The target is sulfopyruvate decarboxylase subunit beta from a Deltaproteobacteria bacterium.

Target sequence: MTHFEAVQIIARQLTNQIVVSTVGNTNRELYSTKKHNLTLYGVQMSLVTPLALGLAKGIPSRKVIALDGDGSLLMGLGILTTVATNPADNLLIIVLDNGCYAACGWYPTAAGKGTDLAGIASSAGIPEVSTVENPDELSAVLEGYLKKKGPAFIRAKVESAPLREAFEPLPFDALDGTYRFRQALADEGLVEAWHDVTPVHYTFSK

Starting minibinder sequence: SLSSDEFYALYGIFLFKYPNVDDPEAIELFDAFEAAYEAGDEEAADEVAEEMEERYGVDMREIMSILLNH

This is the structural model for those sequences.
């Protein structure tokens, strides 16, 4: 399946889940498929899954999805052991494994050279782990994992092809995106609203 | 001691759970706490944690307990 097909399947199953999305093509594909207010877009490589774990722990009443890339996960692979030893019932990790650093010029990753990220996740102690290779498998496993106790991990094997589509840029920068996400959490009653009208200056680009 | 991944998870709890941390100085305090903790400087970490609680109502022990389930 293509990377875009995988993202479309994921986006179309979203209702009230919190999503933390990696940088690159994933953001544009996700936004073009569904305007999901509970999505934090454009999280830097290696930060996606750690941040999603924190959100899942801090907001236990909502399913939290880390939508990560194989390159991003490989840059902070120790997070799999942190998830296993600090489990969150509401965490689902989805890795779009195209074997390439799409955000960094299409260089092969260790996953593109044969490293099995799902095998590593299982060996690290994550209890629910699946590899999927086609749309029907992804759809069925995702539907199941959205309903069950996590932490759970999906390796979605996708085509290692460069982005050829010209998606429009997201209509907000990282600061605006973070503020909109935080406000969406508050609108759902999940957290208190941020301290009154004070401008947000923080991003996950540290 | 905590790993870098654990501090990023704590940062997610800190930034999104607490209502008063939209101030740039709140992030500076979190970074100072991390630096003191990584250095093993318990007195400095405690001083920063007290300031975080006083100024922003952030309880760093609560945040760590939420992540680590201790």

Every structure and binding effect described here is a computed prediction, and none has been measured.

## Trial 1: position 23

Is Asp23→Glu favourable or unfavourable for binding? Unfavourable, the prediction says. Neither side chain makes steady contact with the target from this binder loop. Elsewhere, the binder's Tyr11 and Leu15 come away from target Phe204, and its Pro19 loses a backbone hydrogen bond with target His195. Those losses may matter, though their cause is unclear.

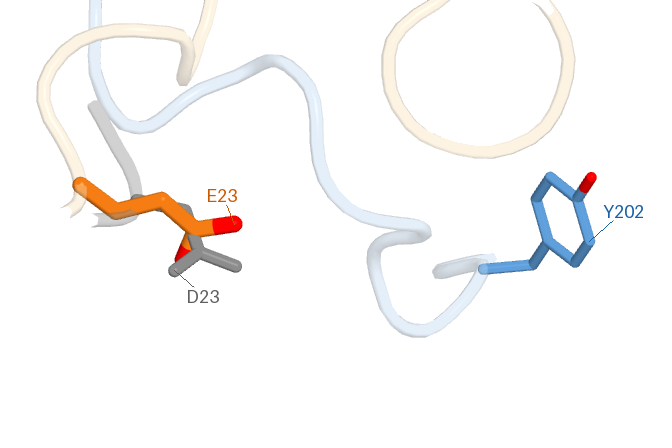
Asp23→Glu with target Tyr202, showing the old side chain in gray, the new one in orange and the target's residues in blue. The close-ups each come from a single predicted structure, whose polar contacts are dashed; some don't hold up in repeat predictions, and the text doesn't count them.

## Trial 2: position 16

Does Phe16→Val give a better, worse or equivalent binder? A far better one, as modelled. From the binder's first helix, phenylalanine reaches a broad target patch including Leu55, Phe181, Arg182 and Leu185. Valine rests on Gly58, Ile59 and Val191 instead. The backbone hydrogen bond from position 16 to target Arg182 goes, while binder Leu15 gains one.

Binder Ile13 also picks up target Lys57, although contacts with target His195, Tyr202 and Phe204 are lost. The smaller hydrophobic group may let the helix seat more comfortably. Val16 is carried forward.

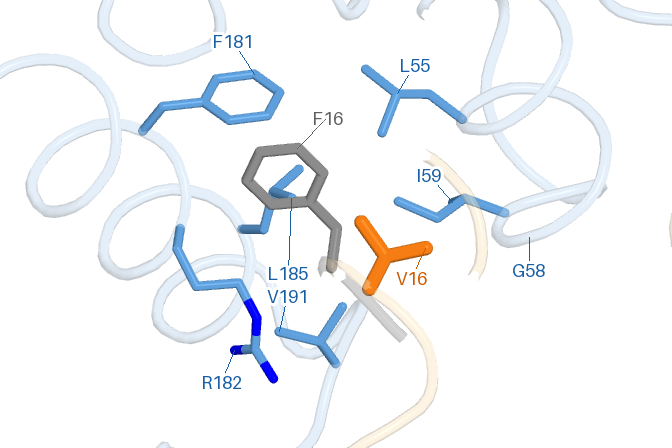
Phe16→Val with target residues including Gly58, Ile59, Phe181, Arg182 and Val191.

## Trial 3: position 9

Is Ala9→Leu a gain-of-affinity mutation? No, predicted affinity falls sharply. Alanine, in the first helix, lies against target Leu53, and with leucine the binder has no reliable placement on the target. The gap probably fits a methyl group and little more.

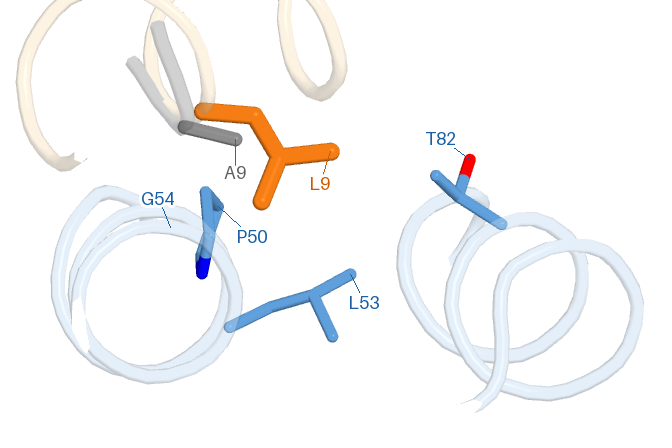
Ala9→Leu with target Pro50, Leu53, Gly54 and Thr82.

## Trial 4: position 66

If you ordered the Ile66→Trp variant, should you expect better or worse binding than from the best design so far? Much worse. Isoleucine, in the binder's fourth helix, leans on target Lys57, while the tryptophan variant yields no trustworthy complex. The large ring may be hard to accommodate there.

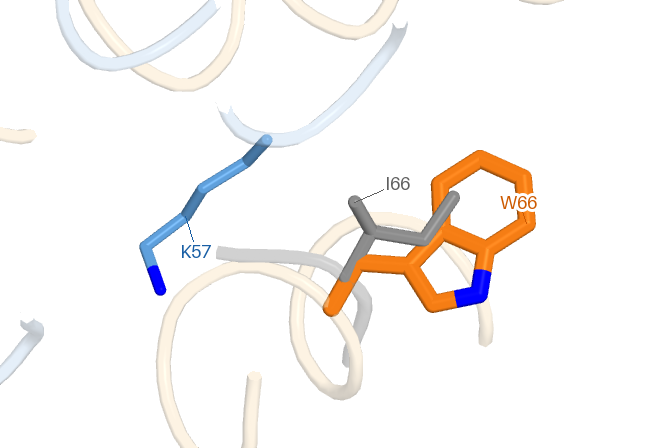
Ile66→Trp with target Lys57.

## Trial 5: position 13

Would Ile13→Leu make the binder better? Probably not; it looks far worse. Both isomers sit against target Gly54 and Lys57. However, the binder's Leu15 and Tyr18 lose their backbone hydrogen bonds to target Arg182, which bonds to binder Pro19 instead, and binder Leu67 leaves target Leu53. Moving the side chain's branch point may be enough to nudge the first helix.

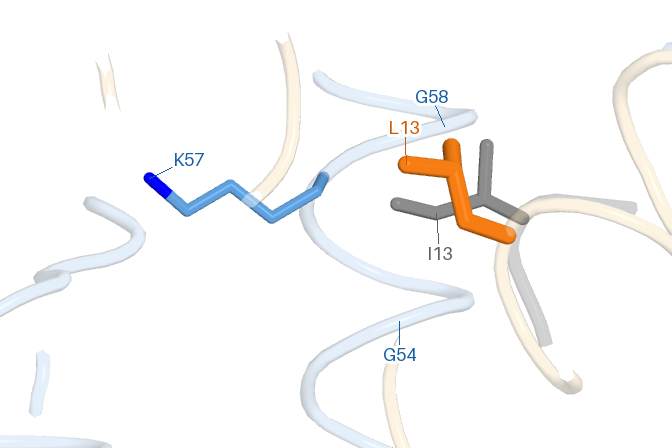
Ile13→Leu with target Gly54, Lys57 and Gly58.

## Trial 6: position 22

Does Asp22→Ser help or hinder binding? It is predicted to hinder it greatly. Aspartate, in the loop after the first helix, lies against target Tyr179 and Trp194, whereas serine only grazes Trp194. It seems too short to cover these aromatic side chains.

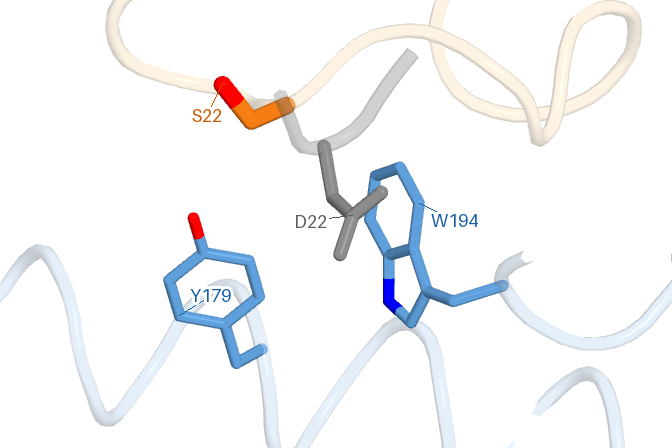
Asp22→Ser with target Tyr179 and Trp194.

## Trial 7: position 8

Is the Tyr8→Thr binder better, worse or equivalent? Better, by prediction. Tyrosine, in the first helix, contacts target Leu47 and Pro50. Threonine keeps both and adds Leu51, suggesting that a compact, branched side chain nestles more closely against this hydrophobic target helix. Thr8 joins Val16 in the best design so far.

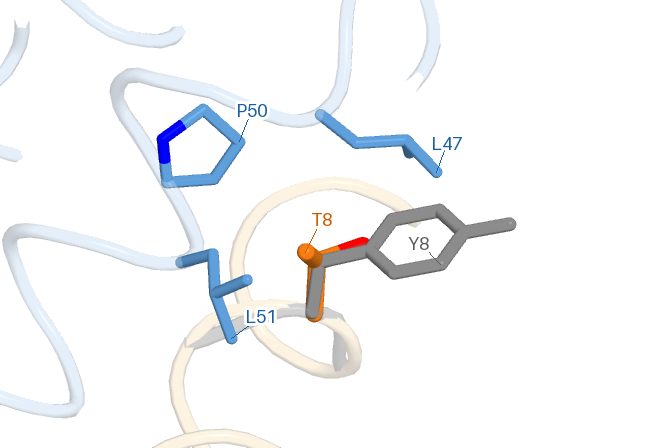
Tyr8→Thr with target Leu47, Pro50 and Leu51.

## Trial 8: position 6

Does Glu6→Pro raise affinity? No, computed affinity drops steeply. Glutamate only brushes target Thr82 and Asn86, and proline has no lasting contact. Further along, the binder's backbone hydrogen bonds to target Arg182 and His195 disappear, though its Asn20 gains a bond to target Ala193. Proline's rigid ring and missing amide hydrogen may distort the first helix.

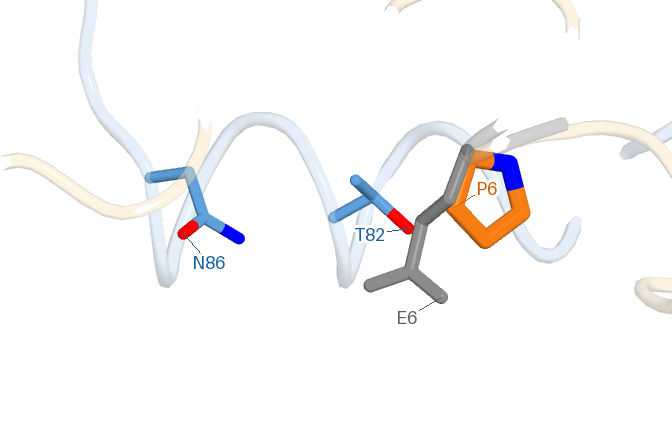
Glu6→Pro with target Thr82 and Asn86.

## Trial 9: position 8

Suppose you order Thr8→Phe: would it bind better or worse than the best design so far? Worse, according to the prediction. Phenylalanine retains target Leu47 and Pro50 but misses Leu51, just as tyrosine does. Shape appears to count for more than hydrophobicity here, and threonine stays.

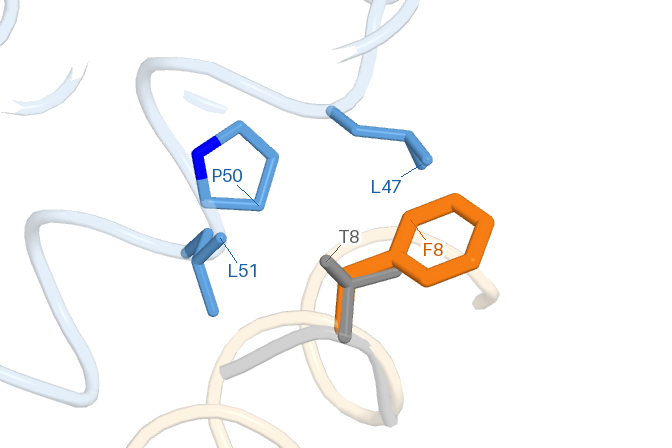
Thr8→Phe with target Leu47, Pro50 and Leu51.

## Trial 10: position 9

Would Ala9→Leu improve the binder now that Thr8 is next door? Probably not; it looks much worse. Alanine still touches target Leu53, and the leucine variant again cannot be placed with confidence. A smaller neighbour apparently frees no useful room.

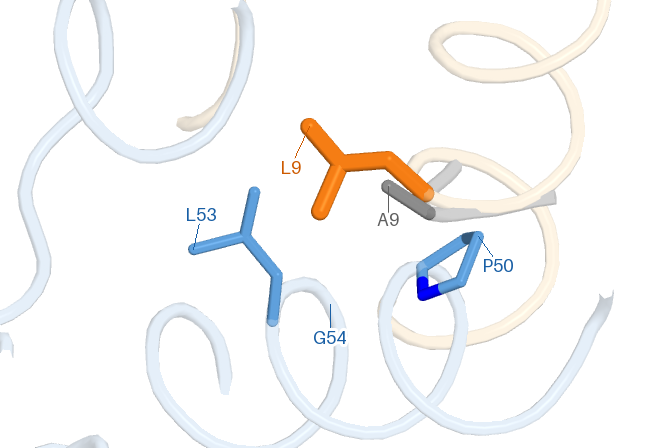
Ala9→Leu with target Pro50, Leu53 and Gly54.

## Trial 11: position 17

Is Lys17→Tyr favourable for binding? It is modelled as strongly unfavourable. Lysine, at the end of the first helix, just skims target Gly58, and with tyrosine no dependable binding arrangement emerges. So light a contact does not explain the drop, though a stiff ring may fit less easily than a flexible chain.

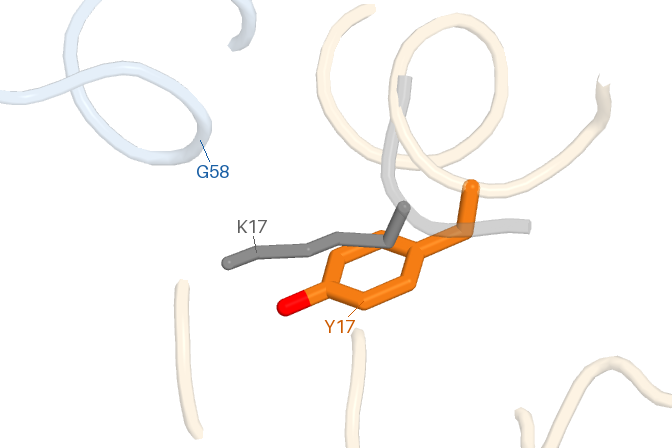
Lys17→Tyr with target Gly58.

## Trial 12: position 11

Does Tyr11→Val leave a better, worse or equivalent binder? A far worse one, in the computed complex. Neither residue steadily touches the target. Yet target Arg182 trades its hydrogen bonds with binder Leu15 and Tyr18 for one with binder Pro19, which loses its bond to target His195. Tyrosine may support the first helix and adjoining loop from within the binder.

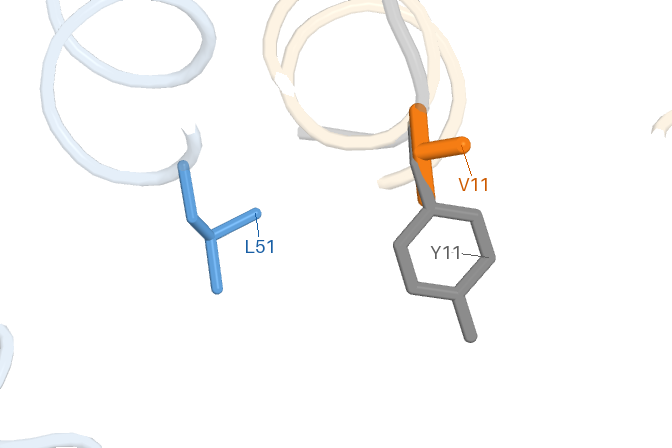
Tyr11→Val with target Leu51.

## Trial 13: position 16

Does Val16→Asn gain affinity? No, the predicted loss is large. Valine fits against target Gly58, Ile59 and Val191, while asparagine leaves the binder without a convincing docked position. A polar amide is probably costly to bury there. Taken with phenylalanine, this suggests the site needs something both small and nonpolar.

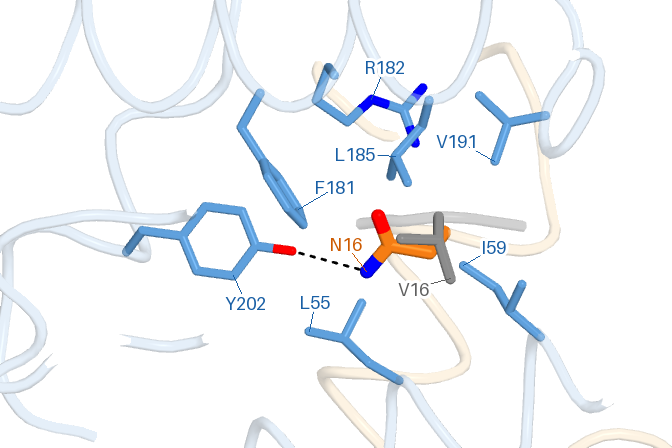
Val16→Asn with target residues including Leu55, Ile59, Leu185 and Val191.

## Trial 14: position 22

If you are weighing an order for Asp22→Leu, how should it compare with the best design so far? Binding is expected to improve. Aspartate hydrogen-bonds to target Tyr179 and contacts Tyr179, Trp194 and Val197. Leucine gives up Val197, keeps the aromatic pair, adds Thr178 and Arg182, and bonds to Tyr179 through its backbone. Nearby, binder Asn20 replaces Pro19 as the hydrogen-bond partner of target His195.

Leucine likely supplies the nonpolar bulk that aspartate and serine lack. It is carried forward.

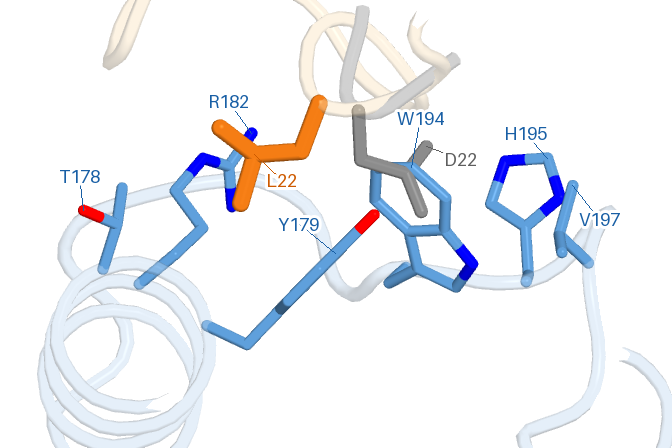
Asp22→Leu with target Thr178, Tyr179, Arg182, Trp194 and Val197.

## Trial 15: position 5

Would Asp5→Gln make a better binder? Probably, yes; predicted binding improves. Early in the first helix, aspartate touches target Ile79 and hydrogen-bonds to its backbone. Glutamine keeps that, adds a bond to the backbone of target Gly76, and lies against Gly76 and Pro50. Its longer reach and an amide that both donates and accepts hydrogen bonds plausibly help.

Binder Glu6 now bonds to target Thr82 as well, while binder Ala9 loses contact with target Leu53. Gln5 is kept.

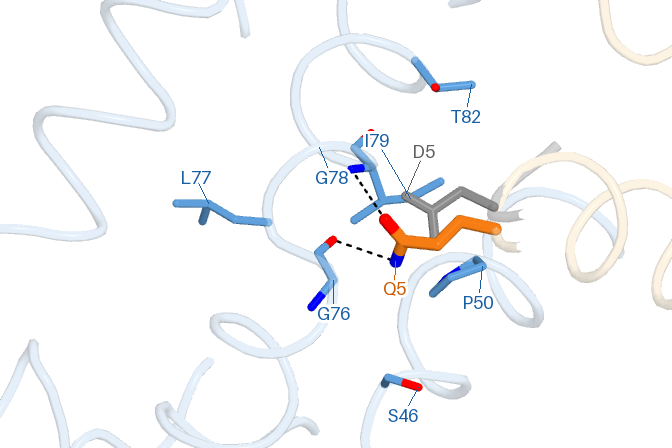
Asp5→Gln with target residues including Pro50, Gly76, Ile79 and Thr82.

## Trial 16: position 18

Is Tyr18→Ile good or bad for binding? Very unfavourable, by prediction. Both loop residues hydrogen-bond to target Arg182 through the backbone, so the direct contact explains little. Binder Glu6 loses its bond to target Thr82, and binder Leu22 slips off Arg182. The ring may help hold the loop in shape.

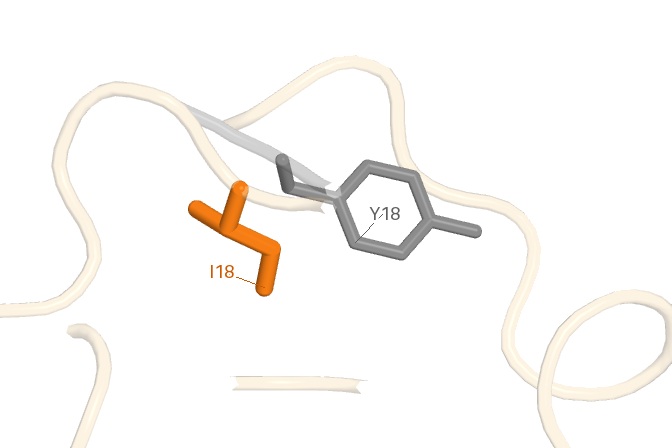
Tyr18→Ile, with no target residue close enough to be drawn.

## Trial 17: position 70

Is the His70→Asn binder better, worse or equivalent? Equivalent, as modelled. At the binder's C-terminus, histidine lightly touches target Lys57 and Pro87, while asparagine settles against Lys57. This peripheral exchange seems to matter little, and histidine remains.

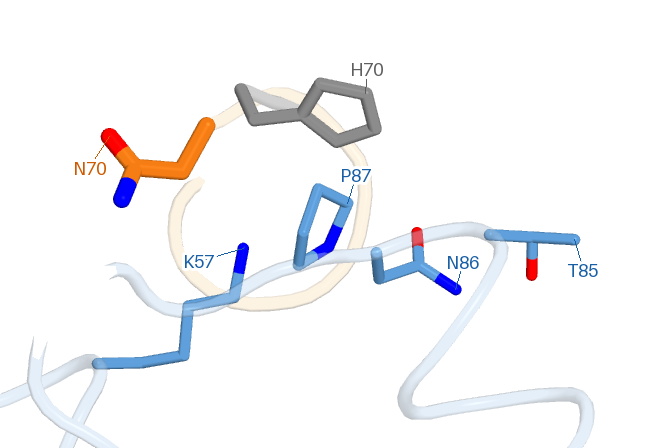
His70→Asn with target Lys57, Thr85, Asn86 and Pro87.

## Trial 18: position 19

Is Pro19→Ile an affinity gain? No, predicted affinity is much lower. Proline rests on target Glu192. Isoleucine meets target Arg182, Val191 and Trp194, but the binder shifts. Its Asn20 and Ile27 gain contacts with target Glu192 and Tyr202 respectively, while its Leu15 and Tyr18 lose their bonds to Arg182 and its Leu22 leaves target Thr178. Proline's stiffness probably keeps the loop aligned.

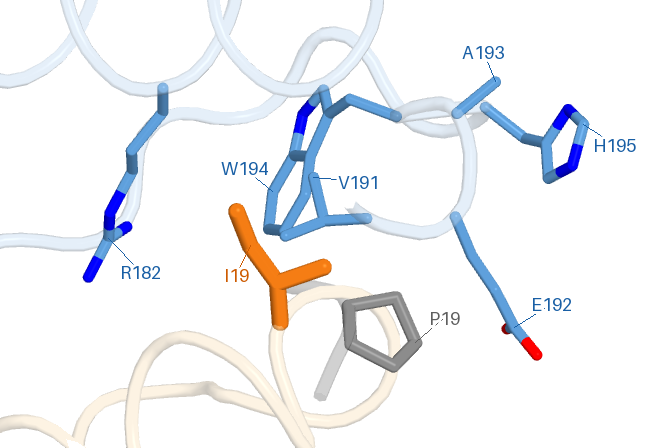
Pro19→Ile with target residues including Arg182, Val191, Glu192 and Trp194.

## The best design

The best design overall carries Asp5→Gln + Tyr8→Thr + Phe16→Val + Asp22→Leu. It is predicted to bind far better than the starting design, with a confidently modelled interface.

Final sequence: SLSSQEFTALYGIFLVKYPNVLDPEAIELFDAFEAAYEAGDEEAADEVAEEMEERYGVDMREIMSILLNH

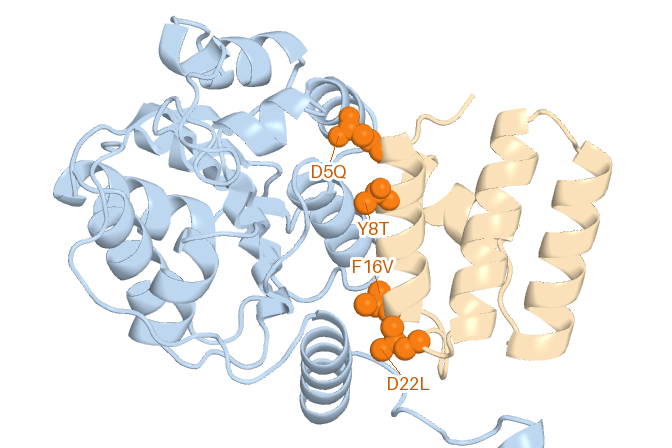
The whole final complex, with the target in pale blue, the binder in pale orange and the side chains that differ from the start as orange spheres.

## What this target wants

The predictions favour a binder whose first helix presents compact side chains: threonine at position 8 against target Leu47, Pro50 and Leu51, alanine at 9, isoleucine at 13 against target Gly54 and Lys57, and valine at 16 against target Gly58, Ile59 and Val191. On either side they favour more reach or bulk, with glutamine at 5 bonding to the backbone of target Gly76 and Ile79, and leucine at 22 covering target Tyr179 and Trp194. Binder Ile66 and Leu67 add support at target Lys57 and Leu53.

They also favour keeping the backbone hydrogen bonds from binder Leu15 and Tyr18 to target Arg182, since every variant that loses them fares far worse. The binder's Tyr11, Tyr18 and Pro19 are best left alone, even though their side chains contact the target little or not at all. The binder changes to avoid are aromatic rings at 8, 16, 17 or 66, leucine at 9 or 13, a polar amide at 16, serine at 22, glutamate at 23 and proline at 6.